# Substitutions in an antibody Fv against a TIGR03067 domain-containing protein

The target was a TIGR03067 domain-containing protein from Pseudomonadota.

Target sequence: MNPAAGEALEGTWVPVAASVSGQELAVAELRVARFVLEQGEYRIIDRDDQVVDSGNYTIDESVLPRQMDIIGVAGPNSGRVMLAIFELEGDRLTVCYDLERNERPADMQAKEDQLLLSITYARASSVLS

Starting Fv, with each chain numbered sequentially: VH: QVQLQESGPGLVKPSETLSLTCTVSGFELFASLDHWVRQAPGKGLEWLGVIYESGRTYYNTPFTSRLTISVDTSKNQFSLKLSSVTAADTAVYYCARDYLLIIEHWGQGTLVTVSS VL: EIVLTQSPDFQSVTPKEKVTITCRASQSVSSFLHWYQQKPDQSPKLLIKHASTLDSGIPSRFSGSGSGTDFTLTINSLEAEDAATYYCQQSKDYPYTFGQGTKLEIK

The predicted pose of the binder on its target:
């Protein structure tokens, strides 16, 4: 576990861009107002300030692209694991998911034959200034 | 797991309003859009329109003056109203769930007959 | 709006033969073209999404290809249970549109 990467992921993340299979998707269609990462736990919060999905997350920085497992406890993901990859650059976090939940994405660029959701977040403090 | 079930009267008189409700069980994490699609007997699939959770709608062009789709998120329901019906509106009506630009789940369909 | 034209409208096919169904869009839909199977008295069932990705649980004898305006659904080694009507559908722009359908019968 790399404490520096874990500390950098801590906080509240607000979606600012998204795509499905490389085609732009309006951020409002995600129904995610905030993605909160805190001490190995995650929460997905909607625009009505309701927690709609929550659980644990783990990361693996020993491989590229870096991996994130989203392990659902409550909500639509309860009892399931979403296998993701991520890229963190300053106050920008990009997470890529396989929406079919078959396997972890191999890279951040969606292949035309994959149903991949890519979400770019900004750290909440960076958008409130 | 998402499940959709249409309900409403199976017989509607000409010139009246066809009214259907779809009950949707299940919550999908990323963007769920709900659609109405119909199929006249022996004919192909015809997309009627879509509603977002916000209540925003898009309708197929021939139906813009007659069609209303609405949502009641407190009841996990969305509905269809089609005014001034004729025999040409006789069809099986399907509700369906779209997630992130793909219609993935369909109700079993309900036949609505327009007859005097 | 985007018109989808399927070919053929109808085909009677011997089991184990290869079947090819085409869908042509009146303007580019990129890869936002999907295929549905509908058996008599049933709801449509998603087969292929985004031109070429098999939906979960769909047999590997089904495949899809294409991009832009020209798309193909292929059934390699047709089975009796594949007798159905097949529809292409685009989600690139509203209104969503369907092709007119291709009915396959087994001889």

All structures and binding changes came from computational prediction, and none was measured at the bench.

## Light-chain lysine 49 to arginine

The starting design served as the first template, the best design so far against which a variant was judged. It had no reliably placed complex, so framework Lys49 had no assignable partners when it was changed to arginine. With this substitution, the Fv was predicted to grip the target about as well as before. Exchanging one long, positive side chain for another left the docking unresolved, and lysine stayed.

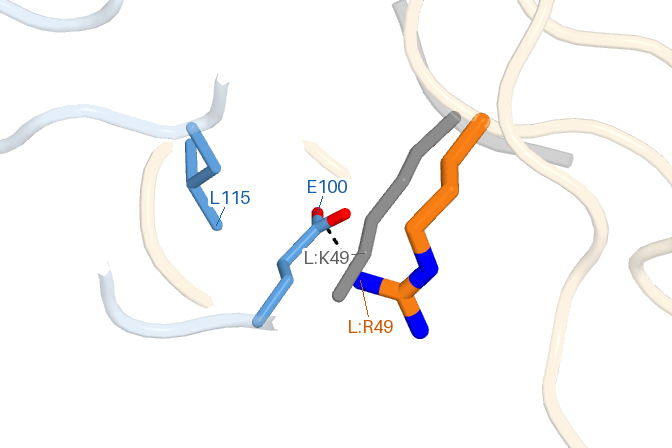
Light-chain lysine 49 (gray) to arginine (orange), with target Glu100 and Leu115 in blue. In every panel, a dashed line is a polar contact in that particular model; the discussion ignores those that don't recur across predictions.

## Heavy-chain leucine 29 to asparagine

Leu29 in CDR-H1, whose contacts were likewise unknown, became asparagine. In the model, this substitution disfavored binding to the target. The variant had no dependable pose to explain why, although asparagine is polar and may have taken away useful hydrophobic surface. Leucine was kept.

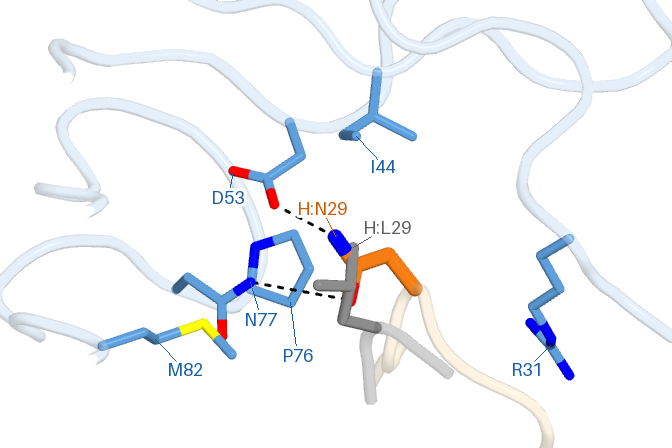
Heavy-chain leucine 29 to asparagine, with target residues including Ile44, Asp53 and Pro76.

## Light-chain phenylalanine 32 to threonine

Threonine replaced Phe32 in CDR-L1, a ring with no established partner on the target. As far as predicted binding went, the substitution was neutral. The small, branched side chain left the placement of the Fv uncertain, and the template did not change.

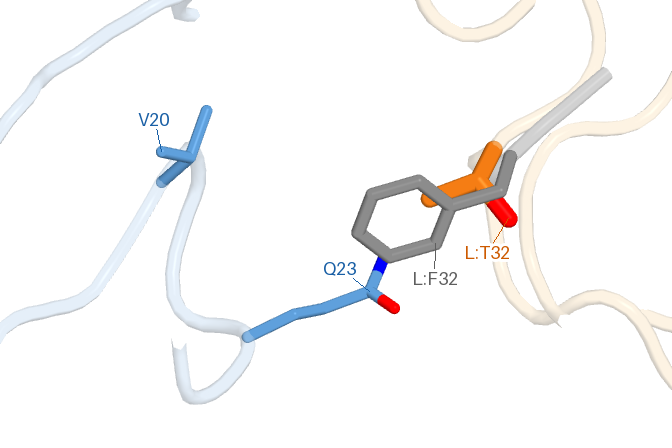
Light-chain phenylalanine 32 to threonine, with target Val20 and Gln23.

## Heavy-chain leucine 101 to proline

In CDR-H3, Leu101, also without defined contacts, was changed to proline. For this variant, the computed association with the target was disfavored relative to the template. No trustworthy interface emerged. Proline restricts the backbone and removes an amide hydrogen, so it may have distorted the loop, and it was not carried forward.

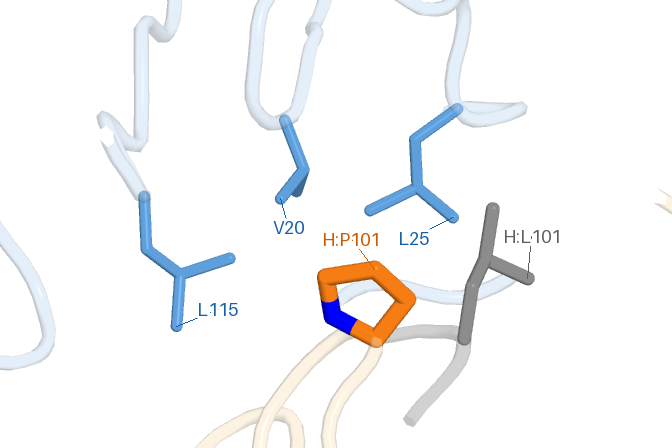
Heavy-chain leucine 101 to proline, with target Val20, Leu25 and Leu115.

## Heavy-chain glutamate 53 to aspartate

Glu53 in CDR-H2, whose partners could not be read from the template, was shortened to aspartate. The prediction was a binder likely on par with the template. Keeping the charge while removing a methylene did nothing to settle the docking, so glutamate remained.

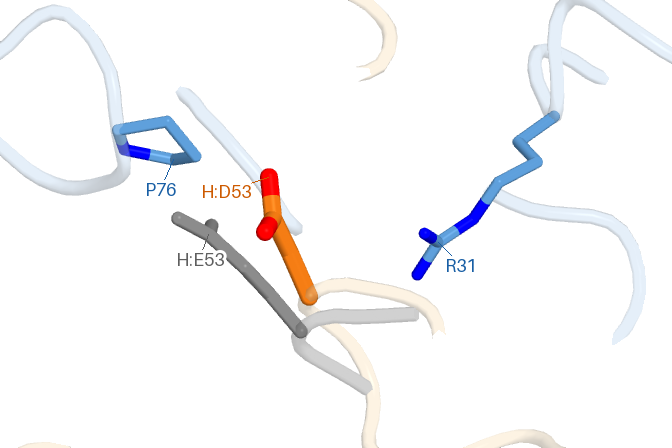
Heavy-chain glutamate 53 to aspartate, with the old binder laid onto the new pose beside target Arg31 and Pro76.

## Light-chain phenylalanine 32 to serine

This variant put serine in place of Phe32 in CDR-L1, which still had no assigned contacts. With serine, the modelled grip on the target was about the same, and the pose stayed ambiguous. Two small hydroxyl residues had now matched the ring, but tolerance in a poorly placed Fv said little about its role in a formed interface. Phenylalanine was retained.

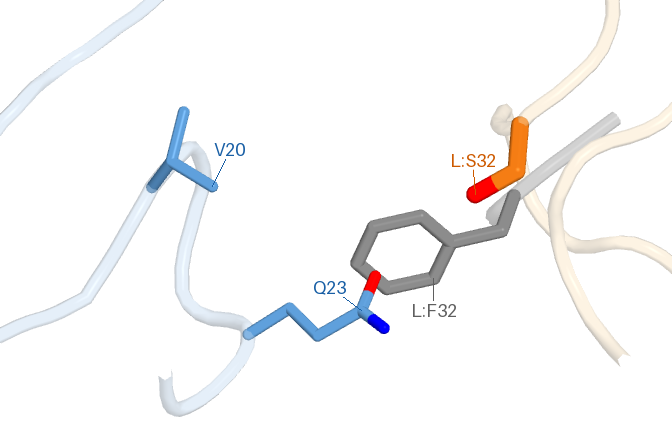
Light-chain phenylalanine 32 to serine, with target Val20 and Gln23.

## Heavy-chain tyrosine 52 to glutamate

Tyr52 in CDR-H2, with no identifiable target partner, became glutamate. The substitution had a neutral influence on predicted binding. Although an aromatic ring had given way to a negative charge, the complex remained too uncertain to interpret, and the template stood.

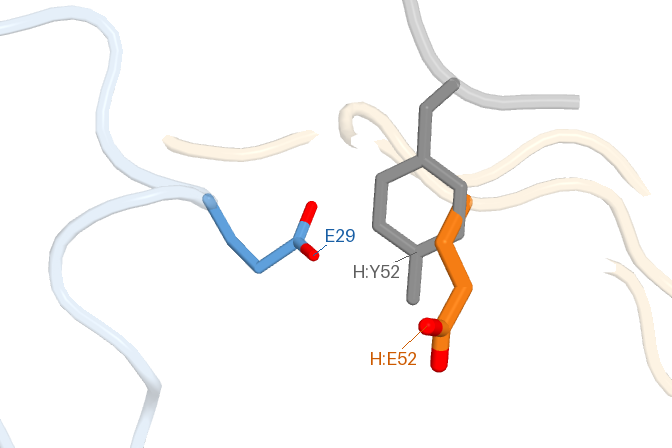
Heavy-chain tyrosine 52 to glutamate, with target Glu29.

## Heavy-chain phenylalanine 30 to tryptophan

Phe30 in CDR-H1, whose contacts were undefined, was changed to tryptophan. For predicted binding, this substitution was highly beneficial, and the variant became the template.

The Fv now took up a well-defined pose. Heavy-chain Trp30 made a main-chain hydrogen bond to the backbone of target Arg31 and nestled against target Val32, Ile44, Met82, Tyr97, Leu117 and Ile119. These residues, mostly on strands, formed a hydrophobic pocket. The larger indole probably filled it more completely than a phenyl ring could, anchoring the rest of the Fv.

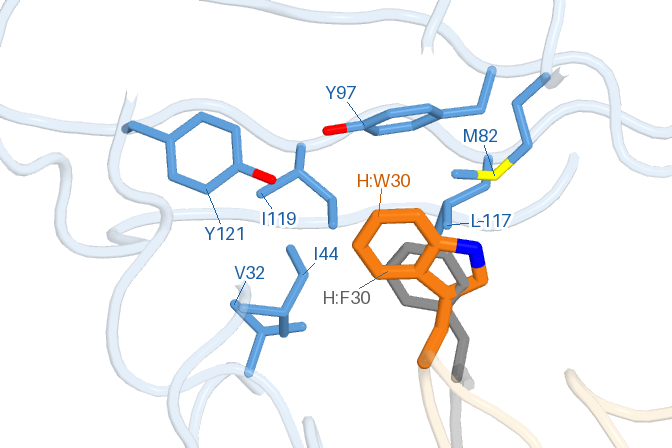
Heavy-chain phenylalanine 30 to tryptophan, with target Val32, Ile44, Met82, Tyr97, Leu117, Ile119 and Tyr121.

## Heavy-chain serine 54 to arginine

Ser54 in CDR-H2, which hydrogen-bonded to target Glu29 on a helix, was replaced by arginine. The modelled association of this variant was disfavored relative to the template.

Arg54 hydrogen-bonded to the backbone of target Ala28 instead, and lay against target Arg47, bringing two positive charges together. Heavy-chain Leu101 picked up target Leu25, but heavy-chain Trp30 lost its packing with target Ile44, Met82 and Tyr97. Bulk and repulsion plausibly shifted the Fv enough to loosen its anchor. Serine stayed.

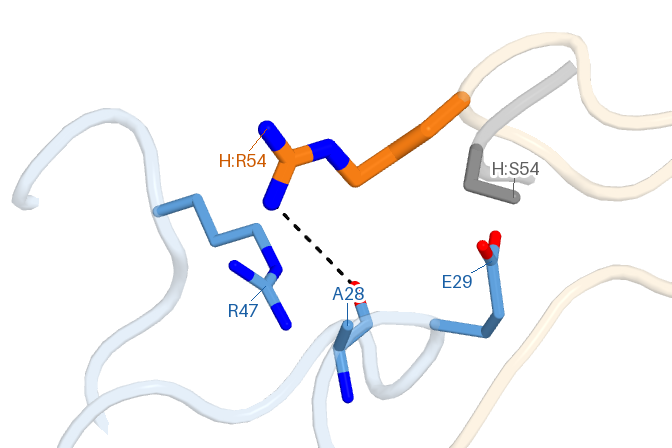
Heavy-chain serine 54 to arginine, with target Ala28, Glu29 and Arg47.

## Heavy-chain glutamate 28 to tryptophan

Tryptophan replaced Glu28 in CDR-H1, whose backbone hydrogen-bonded to target Arg31. The result was predicted to be a far poorer binder than the template, and it was set aside.

The Fv could no longer be placed reliably. A backbone bond alone did not explain such dependence on the side chain. The acid may have complemented the nearby arginine, or the bulky ring may have disturbed the loop carrying heavy-chain Trp30.

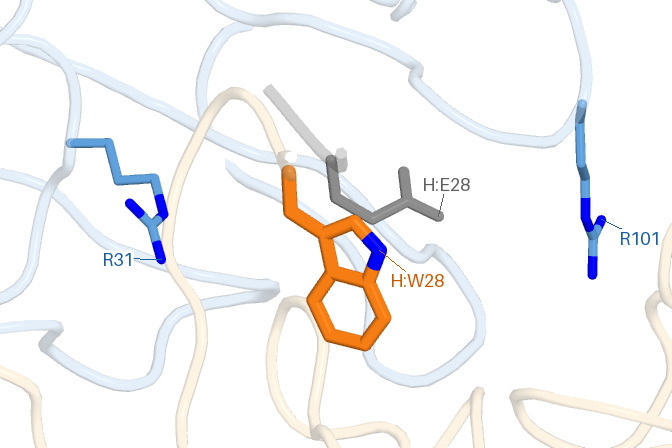
Heavy-chain glutamate 28 to tryptophan, with target Arg31 and Arg101.

## Heavy-chain tryptophan 30 to asparagine

Trp30, which occupied the hydrophobic pocket and bonded to the backbone of target Arg31, was changed to asparagine. With this substitution, the Fv was expected to grip the target far less well.

The defined pose disappeared. Asparagine could in principle have made the same main-chain bond, so the loss pointed to the side chain. Since phenylalanine had not secured a pose either, the pocket seemed to need both size and hydrophobic surface. Tryptophan was kept.

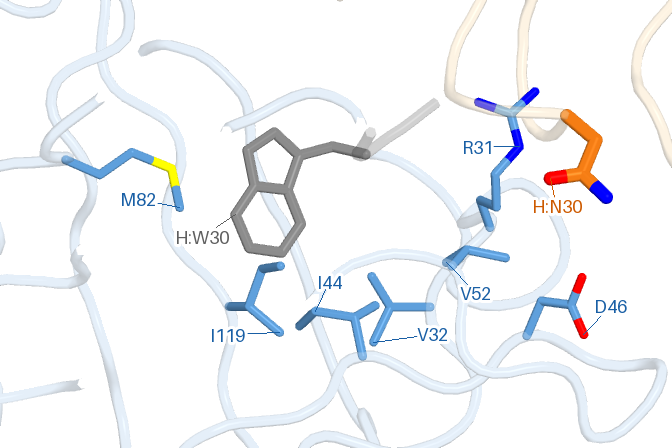
Heavy-chain tryptophan 30 to asparagine, with the variant laid onto the earlier pose among target residues including Arg31, Val32, Ile44, Met82 and Ile119.

## Light-chain serine 30 to phenylalanine

Ser30 in CDR-L1, which touched and hydrogen-bonded to Glu112 in a target loop, became phenylalanine. This substitution disfavored binding in the prediction. The ring still rested against the glutamate, but the hydrogen bond was gone. A nonpolar group was probably a poor exchange for a hydroxyl beside a carboxylate, and serine remained.

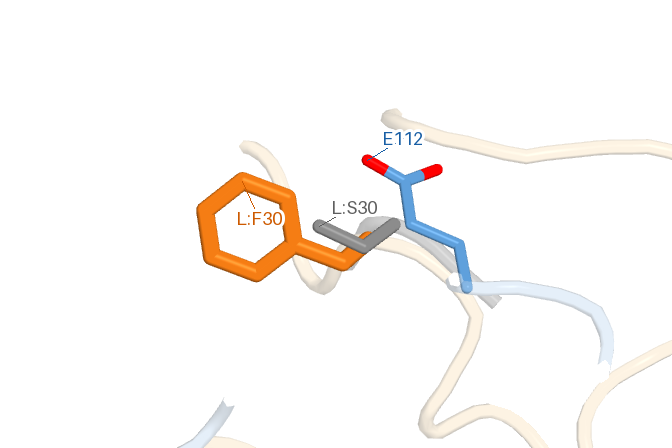
Light-chain serine 30 to phenylalanine, with target Glu112.

## Heavy-chain tyrosine 52 to leucine

Tyr52 in CDR-H2, now seen to lie against target Glu29, was changed to leucine. In terms of computed binding, the substitution was beneficial, and it joined heavy-chain Trp30 in the template.

Leu52 kept the same partner, and the gains appeared elsewhere. Heavy-chain Glu53 now packed against target Glu29, heavy-chain Ser54 met target Ala28, and light-chain Lys92 hydrogen-bonded to target Gln23. The smaller side chain may have let CDR-H2 sit closer to the helix. Glutamate at this position had been tested before the Fv had a defined pose, so its neutral result was no fair test of that idea.

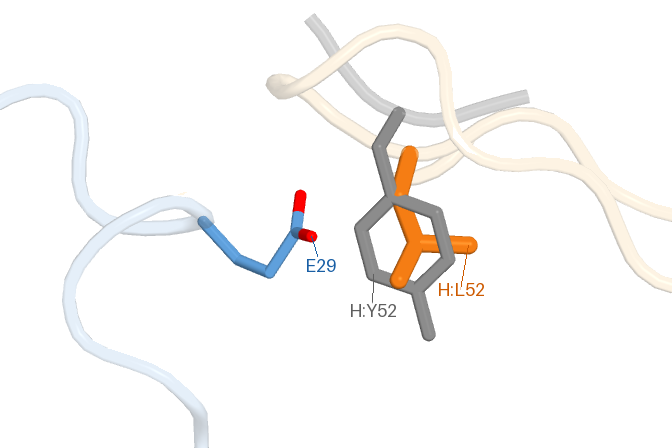
Heavy-chain tyrosine 52 to leucine, with target Glu29.

## Heavy-chain leucine 33 to phenylalanine

Phenylalanine replaced Leu33 in CDR-H1, which made no consistent contact with the target. For this variant, the predicted association was favored over the template, and the substitution was carried forward.

Phe33 reached target Leu25 and Glu29. Its longer, flat side chain probably bridged a gap that leucine had left, offering nonpolar surface to the target leucine and to the aliphatic part of the glutamate.

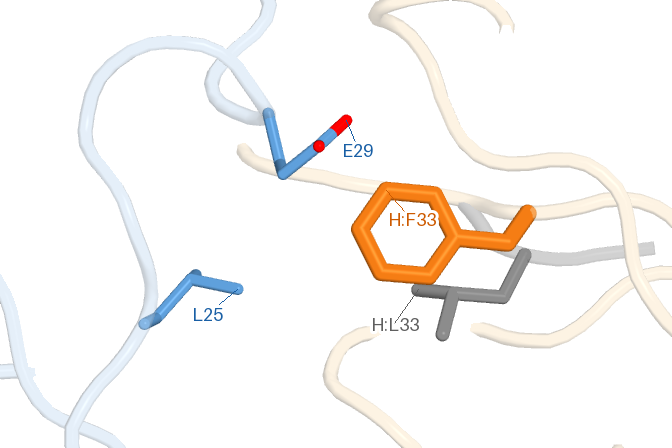
Heavy-chain leucine 33 to phenylalanine, with target Leu25 and Glu29.

## Light-chain aspartate 93 to asparagine

Asp93 in CDR-L3, which had no persistent target partner, became asparagine. The modelled binding was about level with that of the template.

Asn93 found no lasting partner either. Light-chain Lys92 gained packing against target Gln23, while light-chain Thr53 lost its contact with target Glu100. The charge at position 93 appeared to matter little, and aspartate stayed.

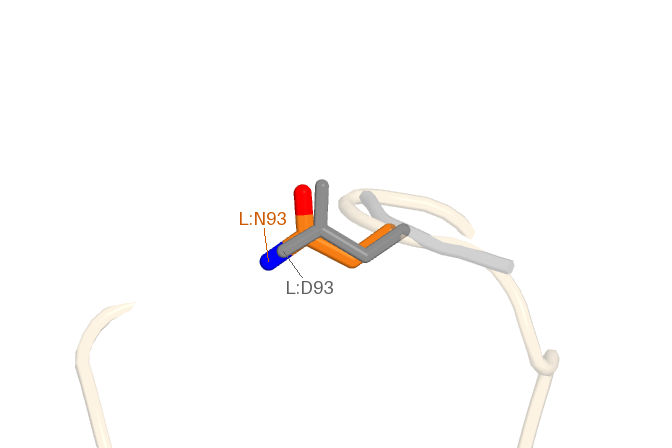
Light-chain aspartate 93 to asparagine, with no target residue near enough to be drawn.

## Heavy-chain leucine 101 to isoleucine

Leu101 in CDR-H3, which only grazed target Val20 and Gln23, was changed to isoleucine. With the isomer, the Fv was predicted to hold the target about equally well.

Ile101 packed against target Val20, and heavy-chain Leu100 gained contact with target Leu117, yet these additions brought no clear advantage. The position seemed to accept either aliphatic shape, and leucine was retained.

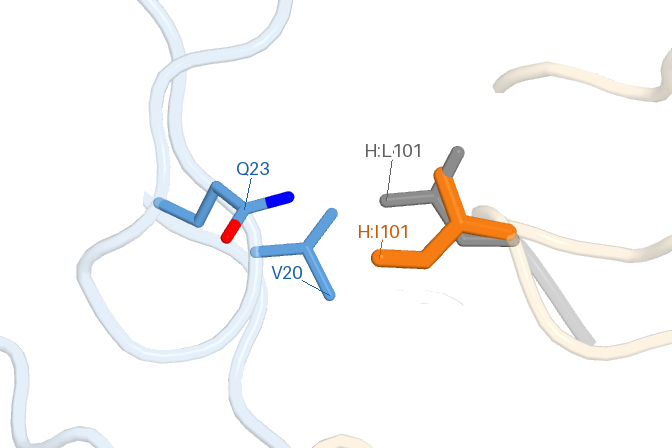
Heavy-chain leucine 101 to isoleucine, with target Val20 and Gln23.

## Heavy-chain phenylalanine 33 to arginine

Arginine replaced Phe33 in CDR-H1, whose ring lay against target Leu25 and Glu29. This substitution was computed to disfavor binding.

Arg33 formed a salt bridge with target Glu29, and light-chain Phe32 gained contact with target Val20, but the packing at heavy-chain position 33 was lost. An ion pair must pay for stripping water from both charges, and this one apparently did not make up for the ring. Phenylalanine was kept.

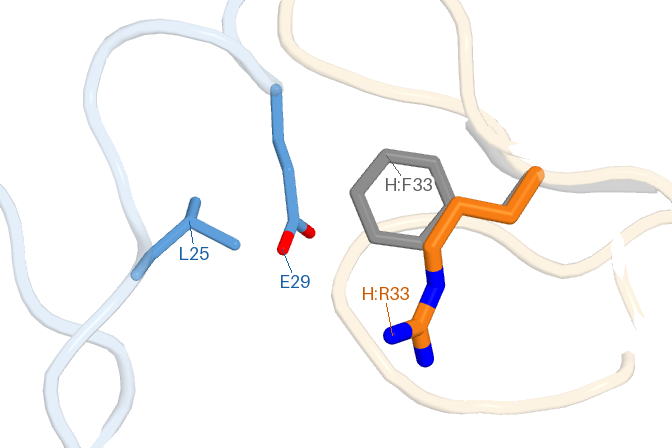
Heavy-chain phenylalanine 33 to arginine, with target Leu25 and Glu29.

## The design with heavy-chain Trp30, Phe33 and Leu52

The best design carried three heavy-chain substitutions: phenylalanine 30 to tryptophan, leucine 33 to phenylalanine and tyrosine 52 to leucine. It was predicted to bind far better than the starting Fv, with a confidently modelled interface.

Final Fv: VH: QVQLQESGPGLVKPSETLSLTCTVSGFELWASFDHWVRQAPGKGLEWLGVILESGRTYYNTPFTSRLTISVDTSKNQFSLKLSSVTAADTAVYYCARDYLLIIEHWGQGTLVTVSS VL: EIVLTQSPDFQSVTPKEKVTITCRASQSVSSFLHWYQQKPDQSPKLLIKHASTLDSGIPSRFSGSGSGTDFTLTINSLEAEDAATYYCQQSKDYPYTFGQGTKLEIK

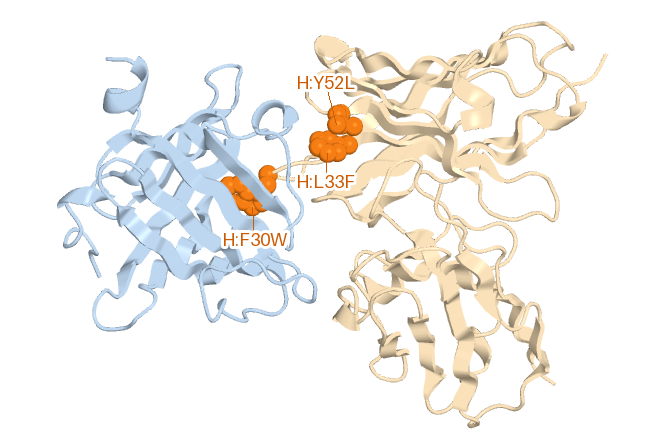
The whole final complex, with the target in pale blue, the Fv in pale orange and the side chains that differ from the start as orange spheres.

## What the predictions favored

Above all, the predictions favored a large aromatic anchor at heavy-chain position 30, where only tryptophan, of the residues compared, settled into the target's hydrophobic pocket. Heavy-chain Phe27 and Leu29 extended that surface toward target Val52, Ile44 and Pro76. Around target Leu25 and the helical Ala28 and Glu29, the preferred heavy-chain residues were a ring at 33, leucine rather than tyrosine at 52, and a small hydrogen-bonding serine at 54.

On the light chain, the model preferred serine to phenylalanine at position 30, facing target Glu112. Other contacts appeared in the final model without being tested in a defined pose. Heavy-chain Leu100 and Ile102 covered target Val20, Leu99 and Leu115, while light-chain Lys49 formed a salt bridge with target Glu100. Light-chain His50 hydrogen-bonded to target Ser21 and Glu112, and light-chain Phe32 and Lys92 engaged target Gln23.

The largest predicted penalties came from asparagine at heavy-chain position 30 and tryptophan at heavy-chain position 28. The predictions also argued against heavy-chain asparagine at 29, proline at 101, and arginine at 33 or 54, even where that arginine gained a salt bridge or a new hydrogen bond.